The target is a DRBM domain-containing protein from Rhizoctonia solani, possibly just one domain of it: MAFSANPNDFVMRLNNMLQAQGRLADLSWRETNTAVIGPAHGPEWTIAALINGQEYGWGTHRTKQGARHEAARMTLRNLEMIDMVDE

The starting binder is a nanobody (VHH): QVQLQESGGGLVQPGGSLRLSCAASGSISSANSVGWYRQAPGKQREPVAISFRDGGTEYAEPVKGRFTISRDNAQNKVYLQMNSLKPEDTAVYYCWLLFRSEFSTSWGQGTQVTVSS

A model of the two together, with the target as the first chain:
């Protein structure tokens, strides 16, 4: 999206959180592209963020960047609840 | 280790509904997230739905508007209400938990859902 100054860059936040914990090397992404029915539609992406091979978040979106954004958001939500008491 | 057992699968016609249940052998109130995945023959397991400890939910695009995840912490159960079922929903459905205190997850044994005329 053209709003690149958005403070909710979840992929950057996830990378930064994991780097601060010494765990960035454990992060990997699984990307799956599926056909979308209809002549006006492109492929749909499912992206999962894995930490040591376990899924912590996933996103689906018609663009790869959108799916990664959503996967990172979900992963941060799970990691923040694991690492911190609810606020 | 929490054990998970799914039930409620079966054969249903297109457009029909099913409600899947997942019984946990221990408390699910300590889980950060509960969810459902599915796997069709010859395909990778894919996400379906997740329910966060704070009450939020998320759904994969193919099921949005048709499926609803819920949890009952008092009974240690997770549910998946599946409406407007389609043949492409045919899969083994797995219950899943992500525990708060460690990287540990638990998976159920799966329940078969077949959507066919």
């Amino acid at each position: 999206m053209a709003f690149s100054a958005n403070p909710n860059d979840f992929v950057m936040r996830l990378n930064n959180m994991l780097q601060a914990q010494g765990r960035l090397a454990d992060l990997s992404w699984r990307e799956t592209n599926t056909a979308v029915i209809g002549p006006a539609h492109g492929p749909e992406w499912t992206i999962a963020a894995l930490i040591n091979g376990q899924e912590y978040g996933w996103g689906t979106h018609r663009t790869k960047q959108g799916a990664r954004h959503e996967a990172a958001r979900m992963t941060l939500r799970n990691l923040e609840m694991i690492d911190m008491v609810d606020e | 280790q929490v054990q998970l057992q799914e039930s409620g699968g079966g054969l249903v016609q297109p457009g029909g509904s099913l409600r899947l249940s997942c019984a946990a052998s221990g408390s699910i109130s300590s889980a950060n997230s509960v969810g459902w995945y599915r796997q069709a023959p010859g395909k990778q397991r894919e996400p379906v739905a997740i329910s966060f400890r704070d009450g939020g939910t998320e759904y994969a695009e193919p099921v949005k508007g048709r499926f609803t995840i819920s949890r009952d912490n008092a009974q240690n159960k997770v549910y998946l209400q599946m409406n407007s079922l389609k043949p492409e929903d045919t899969a083994v459905y797995y219950c899943w938990l992500l525990f708060r205190s460690e990287f540990s997850t638990s998976w159920g044994q799966g329940t078969q859902v077949t959507v066919s005329s």

Both chains are numbered sequentially, so nanobody positions do not follow a standard antibody scheme. All the structures and binding outcomes here come from prediction, and none has been measured.

The site combines a target helix, carrying R73, M74, R77, N78, M81 and I82, with strand residues that include E55, Y56 and W58. The nanobody meets the helix with N32 and S33 from CDR1 and F52, D54 and E58 from CDR2. Its I50 and CDR3 reach both helix and strand, while its framework residues Y37 and P47 rest on the strands. Each step is made on the running best, which at first is the starting design.

Step 1 is I50Q in CDR2, where the isoleucine lies against target W58 and M74. The variant is predicted to bind more weakly and is dropped. It has no reliable pose, but a polar amide is probably a poor partner for an indole ring and a methionine.

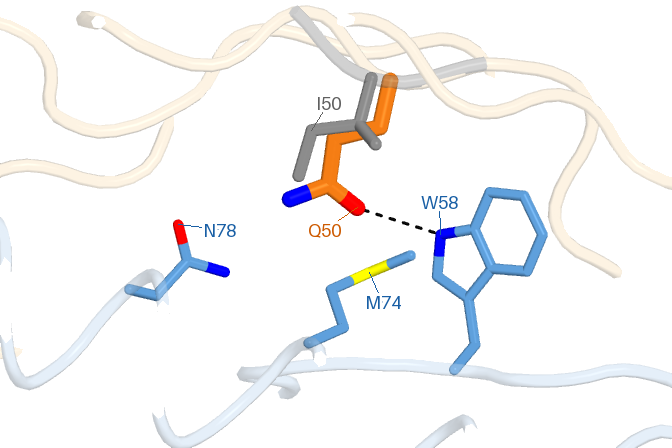
Binder I50Q beside target W58, M74 and N78, with the old side chain in gray, the new one in orange and target residues in blue. Only one of the repeated predictions is pictured each time, with dashes for its possible hydrogen bonds; the text counts only contacts that most of the models share.

Step 2 combines S33R in CDR1 with R100F in CDR3. The serine hydrogen-bonds to target N78, and the arginine leans on target I82. This pair scores far below the running best. The model cannot place it with confidence. An arginine may be too large for the serine's space, though either replacement could be responsible.

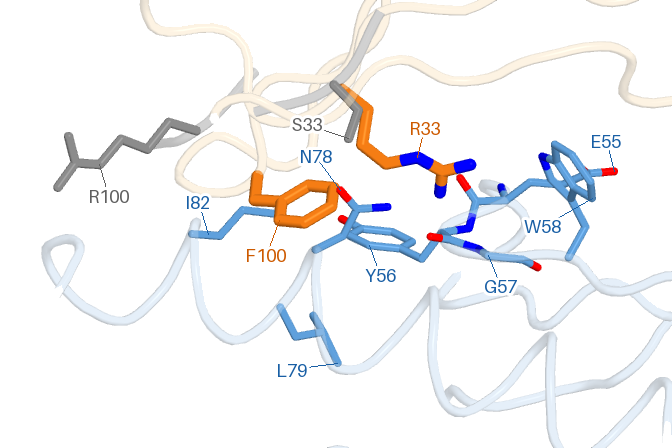
Binder S33R and R100F, laid onto the earlier design's pose, with target residues including Y56, W58, N78 and I82.

Step 3 makes N32L and D54V. Binder N32 hydrogen-bonds to the backbone of target N78 and touches M81 and I82, while binder D54 forms a salt bridge with target R77. Predicted binding is weaker, and the new contacts are uncertain. Neither hydrophobic side chain can make the polar interaction it replaces, which is a plausible cost, but this step cannot divide that cost between them.

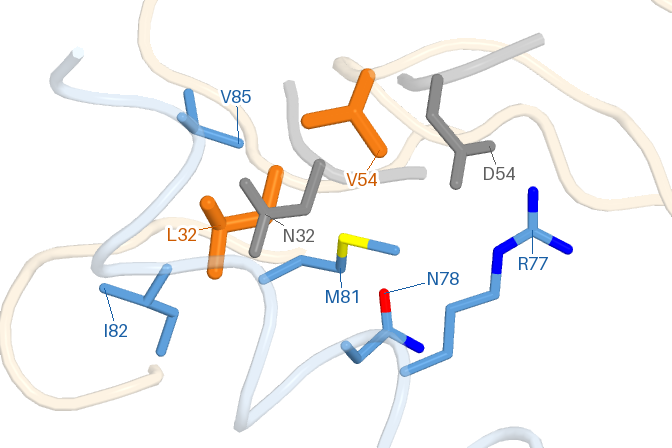
Binder N32L and D54V near target R77, N78, M81, I82 and V85.

Step 4, F52V, changes the CDR2 ring that covers M74, R77, N78 and M81 on the target helix. The result scores below the running best. No dependable pose emerges, but a short, branched valine probably cannot span the stretch of helix that phenylalanine does.

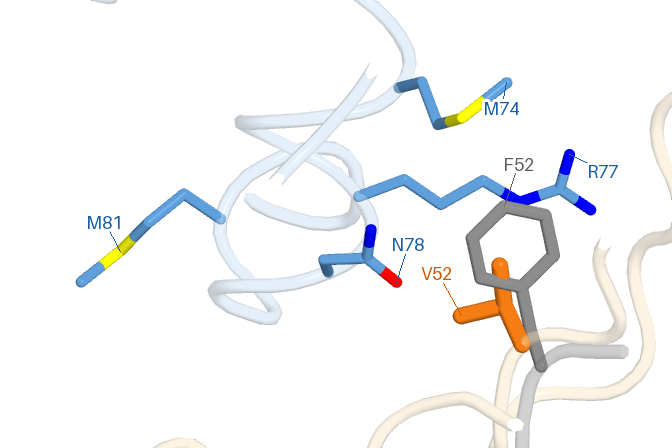
Binder F52V facing target M74, R77, N78 and M81.

Step 5 is F103Y, at a CDR3 residue that rests on target Y56. It scores about level with the running best and is not kept. The tyrosine only grazes target R23, Q54, Y56 and L79. Elsewhere, binder N32 loses its packing on target M81 and I82, and binder F52 loses M81 too. The added hydroxyl appears to find no steady partner.

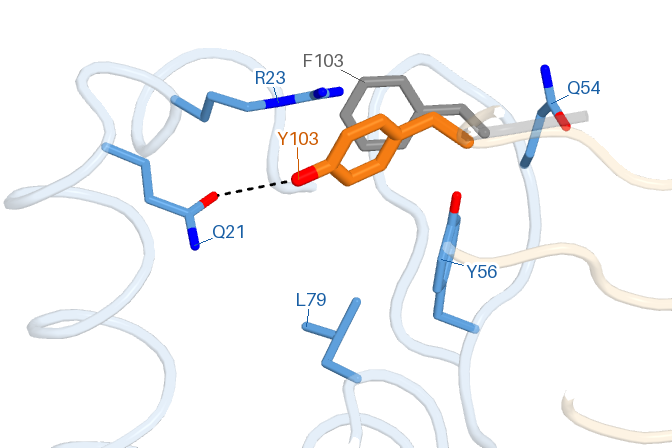
Binder F103Y among target Q21, R23, Q54, Y56 and L79.

Step 6 tries N32S, shortening the CDR1 side chain that bonds to the target's N78 backbone and touches M81 and I82. Predicted binding is essentially unchanged, so the asparagine stays. The serine hardly reaches N78, and the pose shifts: binder F103 picks up target L79, while binder F52 and E61 let go of target M81 and T60, respectively. The interface seems able to absorb this replacement by settling differently.

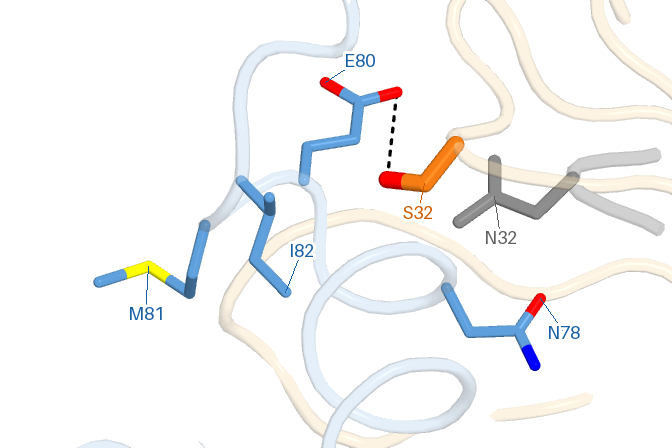
Binder N32S next to target N78, E80, M81 and I82.

Step 7 pairs N32L with E102Q. The asparagine holds the target helix at N78, M81 and I82, whereas E102 in CDR3 has no steady target contact. The variant scores about the same as the running best and is set aside. Binder L32 lies against target I82, Q102 remains unengaged, and binder E58 gains a salt bridge to target R77. Since leucine is tolerated here, D54V becomes the likelier cause of the loss in step 3, although neither step tests it alone.

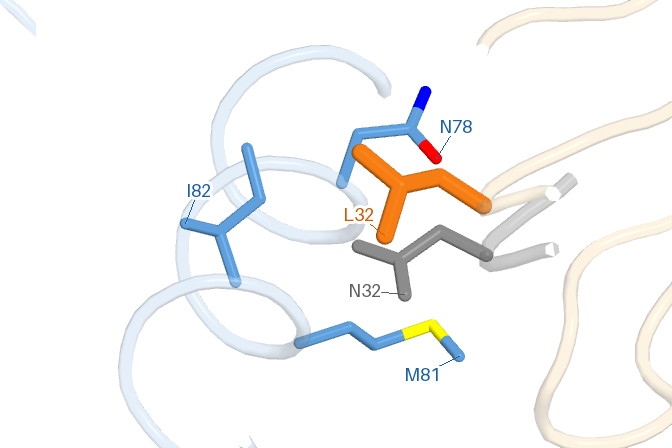
Binder N32L alongside target N78, M81 and I82.

Step 8, F52T, returns to the ring lying across target M74, R77, N78 and M81. This variant is predicted to bind much more weakly, and its placement is unresolved. Threonine is about the size of valine but more polar, so the two results suggest that the patch needs both broad coverage and a largely hydrophobic surface.

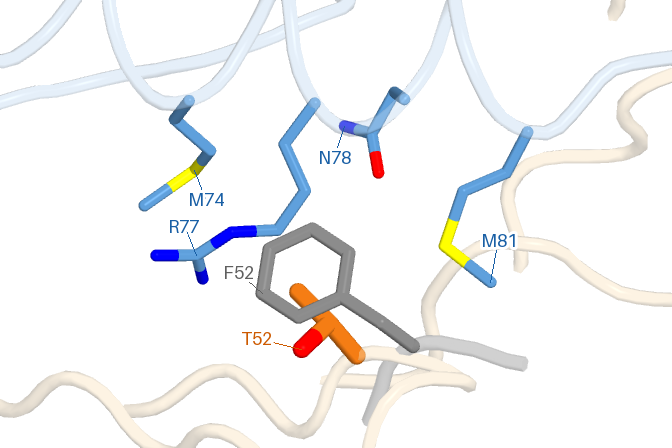
Binder F52T opposite target M74, R77, N78 and M81.

Step 9 is S33T, at the CDR1 serine that hydrogen-bonds to target N78. It scores below the running best. There is no trustworthy pose to inspect, but threonine keeps the hydroxyl, so its extra methyl group may crowd the site or turn that hydroxyl away from its partner.

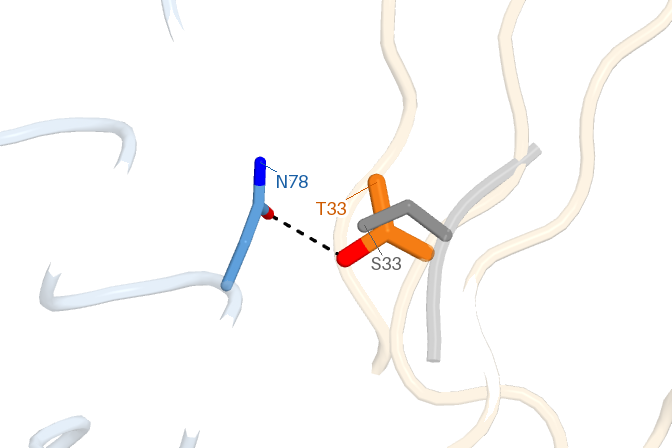
Binder S33T with target N78.

Step 10, E102F, puts an aromatic ring at the CDR3 position that lacks a steady target contact. The prediction hardly moves, and the starting design remains the running best. The phenylalanine does settle against target Y56, L79 and I82, and its backbone hydrogen-bonds to Y56. These added contacts do not explain why there is no gain.

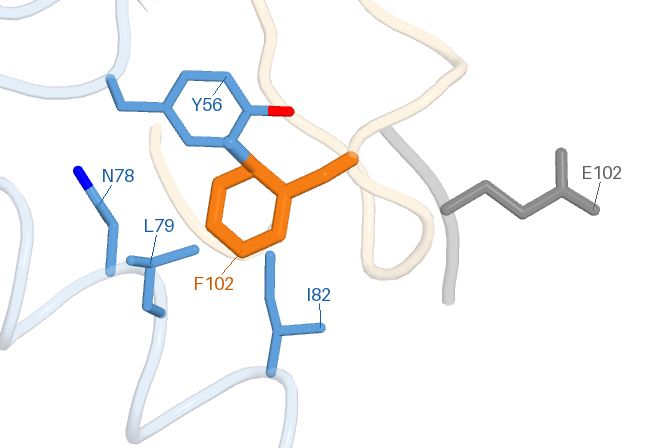
Binder E102F near target Y56, N78, L79 and I82.

Step 11 combines G56S in CDR2 with T105N in CDR3. The glycine only brushes target R77, and the threonine is similarly marginal at target Q54. The pair is predicted to bind more tightly and becomes the running best. Binder S56 now hydrogen-bonds to R77. Binder N105 lies against Q54, bonds to it through its own backbone, and also bonds to the backbone of target E55. In addition, binder N32 gains a bond to the side chain of target N78, and binder W96 meets E55. Turning marginal contacts into hydrogen bonds on both helix and strand probably helps, but neither replacement can take the credit alone.

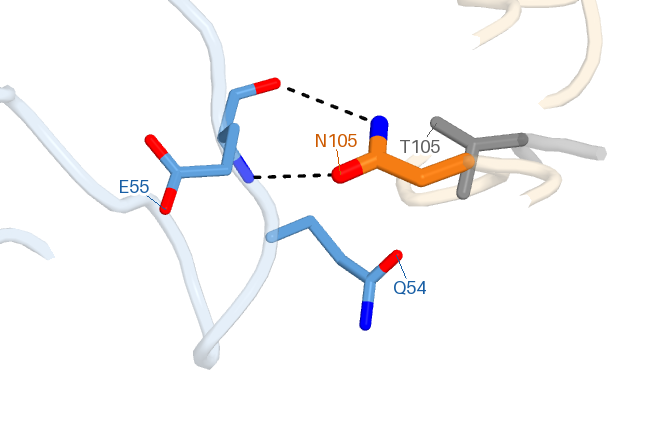
Binder T105N beside target Q54 and E55.

Step 12 makes E58Q and N105T. Binder E58 forms a salt bridge with target R73 and touches M74, and binder N105 holds target Q54 and E55. The variant falls far below the running best in the prediction. Q58 has no salt bridge and merely skims target W58 and M74, while T105 scarcely reaches Q54. Binder N32 and R100 pick up target E80, but some contacts with target N78 and I82 disappear. Loosening polar anchors on both sides of the site at once is the likely cause.

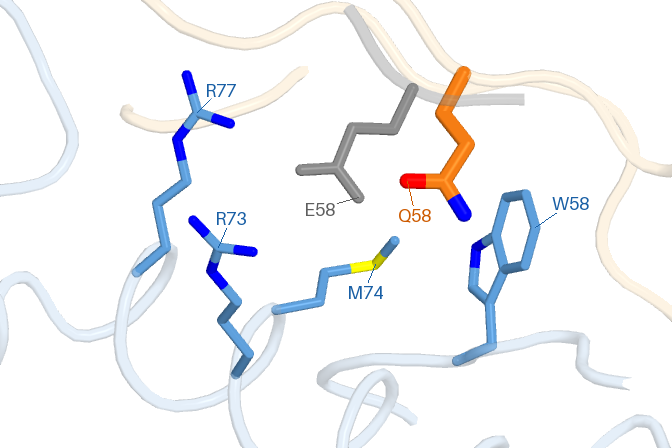
Binder E58Q with target W58, R73, M74 and R77.

Step 13 joins I50W to N105V, changing the isoleucine on target W58 and M74 and the asparagine on target Q54 and E55. Much weaker binding is predicted, with no clear docking arrangement. Tryptophan may be too bulky, and valine has no side-chain group for hydrogen bonding, but the effects cannot be separated here.

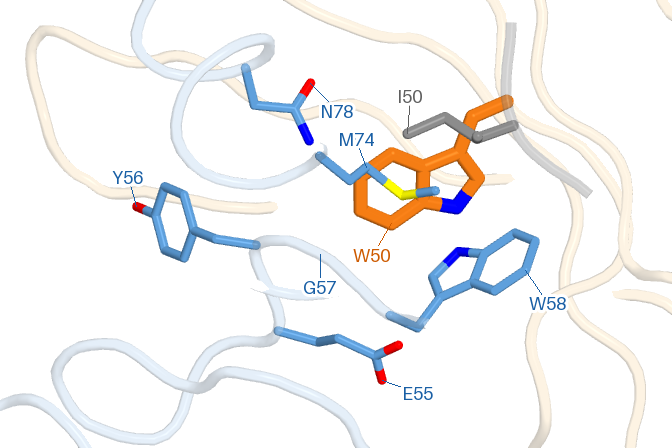
Binder I50W with target E55, Y56, G57, W58, M74 and N78.

Step 14 is E102S, at the CDR3 glutamate that still has no lasting contact with the target. It scores above the running best and is carried forward with S56 and N105. The serine makes no steady contact either. Elsewhere, the backbone of binder R45 gains a hydrogen bond to target R30, and binder F52 loses its packing on target N78 and M81. The contacts do not explain the gain. Removing the charge seems insufficient, since glutamine and phenylalanine brought no benefit on the earlier background, so a small residue may simply suit the loop.

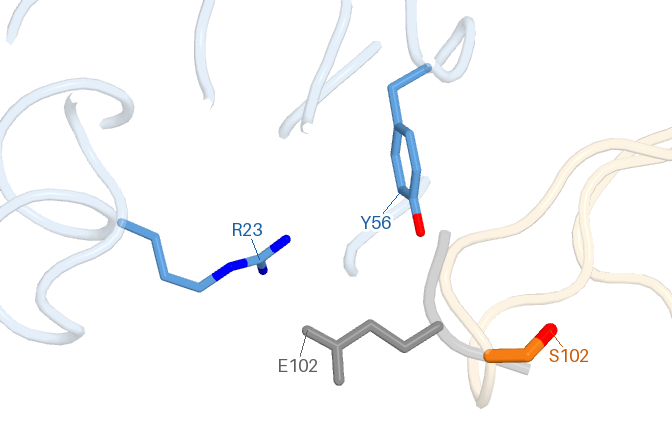
Binder E102S in relation to target R23 and Y56.

Step 15 makes I50W alone, again replacing the isoleucine against target W58 and M74. The design is predicted to bind far more weakly. The tryptophan touches target Y56 and G57 as well as both former partners, and binder F52 and F103 gain packing on target N78 and I51, respectively. However, binder N32 loses its bond to the N78 side chain, and binder Q44 and R45 lose target R30. The large ring probably disturbs the fit around it, and it could account for much of the loss in step 13.

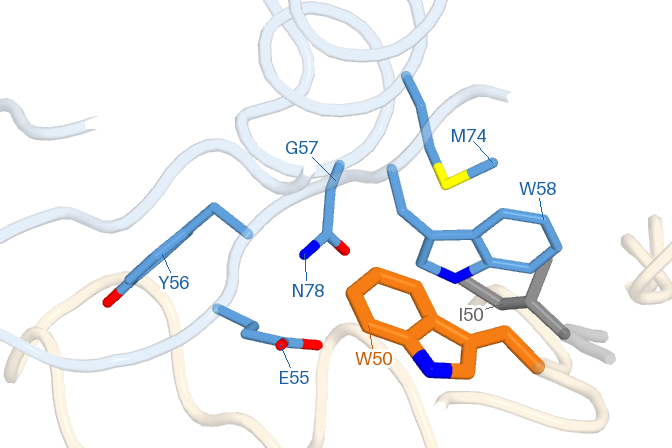
Binder I50W as a single replacement, among target residues including Y56, G57, W58 and M74.

Step 16 combines N32S and N105T. In the running best, N32 bonds to both the backbone and side chain of target N78, and N105 engages target Q54 and E55. Together the replacements score far below that design. S32 is almost out of reach of N78. T105 hydrogen-bonds to Q54 but no longer holds E55, which binder W96 also loses, while binder F52 and A60 gain packing on target N78 and W58. N32S was neutral earlier and N105T also featured in step 12, so suspicion falls on position 105, though N32 may matter more on this background.

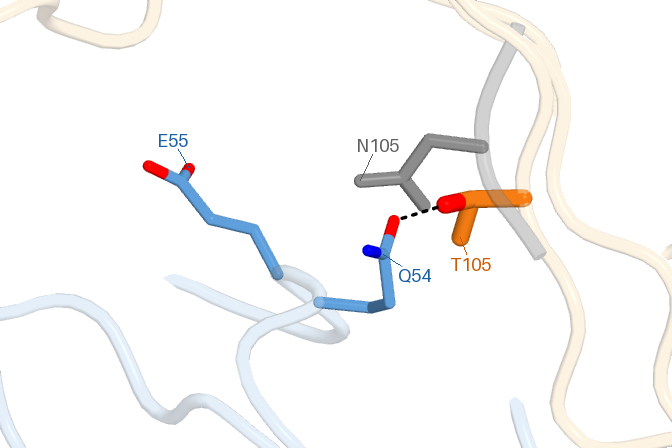
Binder N105T next to target Q54 and E55.

Step 17 is F103Q, at a CDR3 ring that now rests against target R23, Y56 and L79. Tighter binding is predicted, making this the new running best. The glutamine hydrogen-bonds to R23 and Y56, adds a bond from its backbone to Y56, and touches target I82. Binder F52 regains target N78 and M81, and binder E58 adds a salt bridge to target R77, although binder R45 loses its bond to target R30. A flexible amide apparently reaches polar groups that phenylalanine cannot bond to and that the rigid tyrosine of step 5 only grazed.

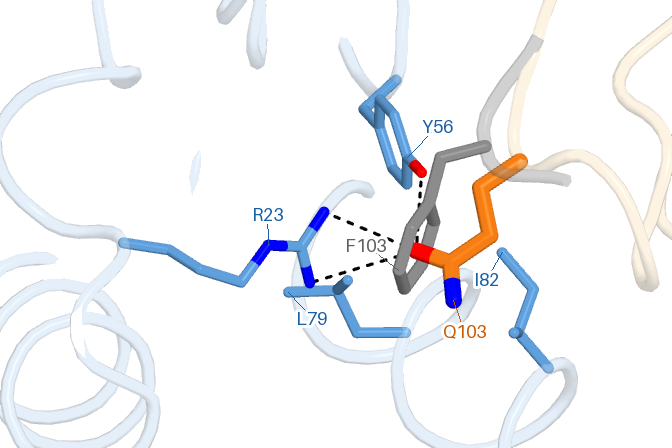
Binder F103Q among target R23, Y56, L79 and I82.

Step 18, F52Y, adds a hydroxyl to the ring covering target M74, R77, N78 and M81. It scores on a par with the running best, so phenylalanine is retained. Tyrosine keeps the same partners, while binder E61 loses its packing on target E44. Set beside valine and threonine, this suggests that the aromatic ring is what matters here.

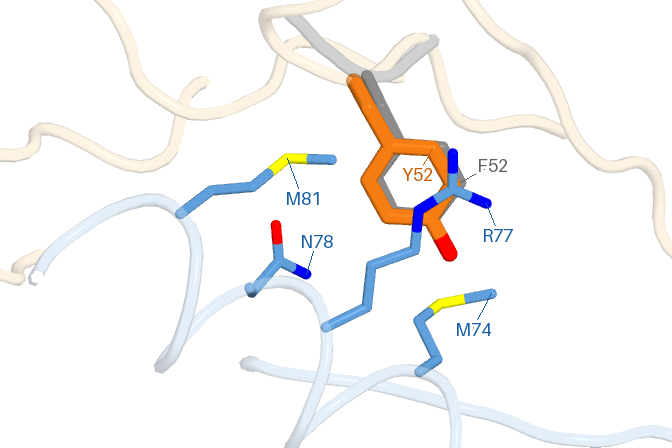
Binder F52Y against target M74, R77, N78 and M81.

The overall best is the design from step 17, which carries G56S, E102S, F103Q and T105N. It scores far above the start, and its interface is predicted with confidence.

Its sequence is: QVQLQESGGGLVQPGGSLRLSCAASGSISSANSVGWYRQAPGKQREPVAISFRDGSTEYAEPVKGRFTISRDNAQNKVYLQMNSLKPEDTAVYYCWLLFRSSQSNSWGQGTQVTVSS

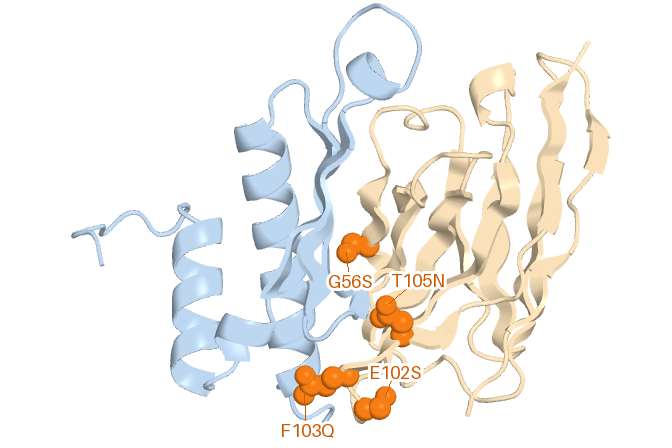
The whole final complex, with the target in pale blue, the binder in pale orange and the side chains that differ from the start as orange spheres.

For this target, the predictions favor a closely fitted hydrophobic center surrounded by polar contacts. In the center, binder position 52 does best with an aromatic ring, phenylalanine or tyrosine, across the target helix, and valine and threonine are worth avoiding. Position 50 favors isoleucine against target W58 and M74 over either polar glutamine or bulky tryptophan, even though tryptophan touches more of the target.

Along the helix, the favored binder keeps a small serine at 33 for target N78 and offers D54, S56 and E58 to the basic patch of target R73 and R77. The evidence for that trio comes from paired replacements, but both variants that removed one of its acids fared worse. Binder position 32 tolerates some change on the starting background, although asparagine is the safer choice once the other contacts are in place.

In CDR3, the predictions favor amides that can hydrogen-bond along the target strand: glutamine at 103 for target Y56 and the nearby helix residue R23, and asparagine at 105 for target Q54 and the E55 backbone. Every variant that gave up that asparagine scored far lower, always alongside a second replacement. Serine is preferred at binder position 102 despite making no steady contact, and extra hydrophobic bulk there brings no predicted benefit.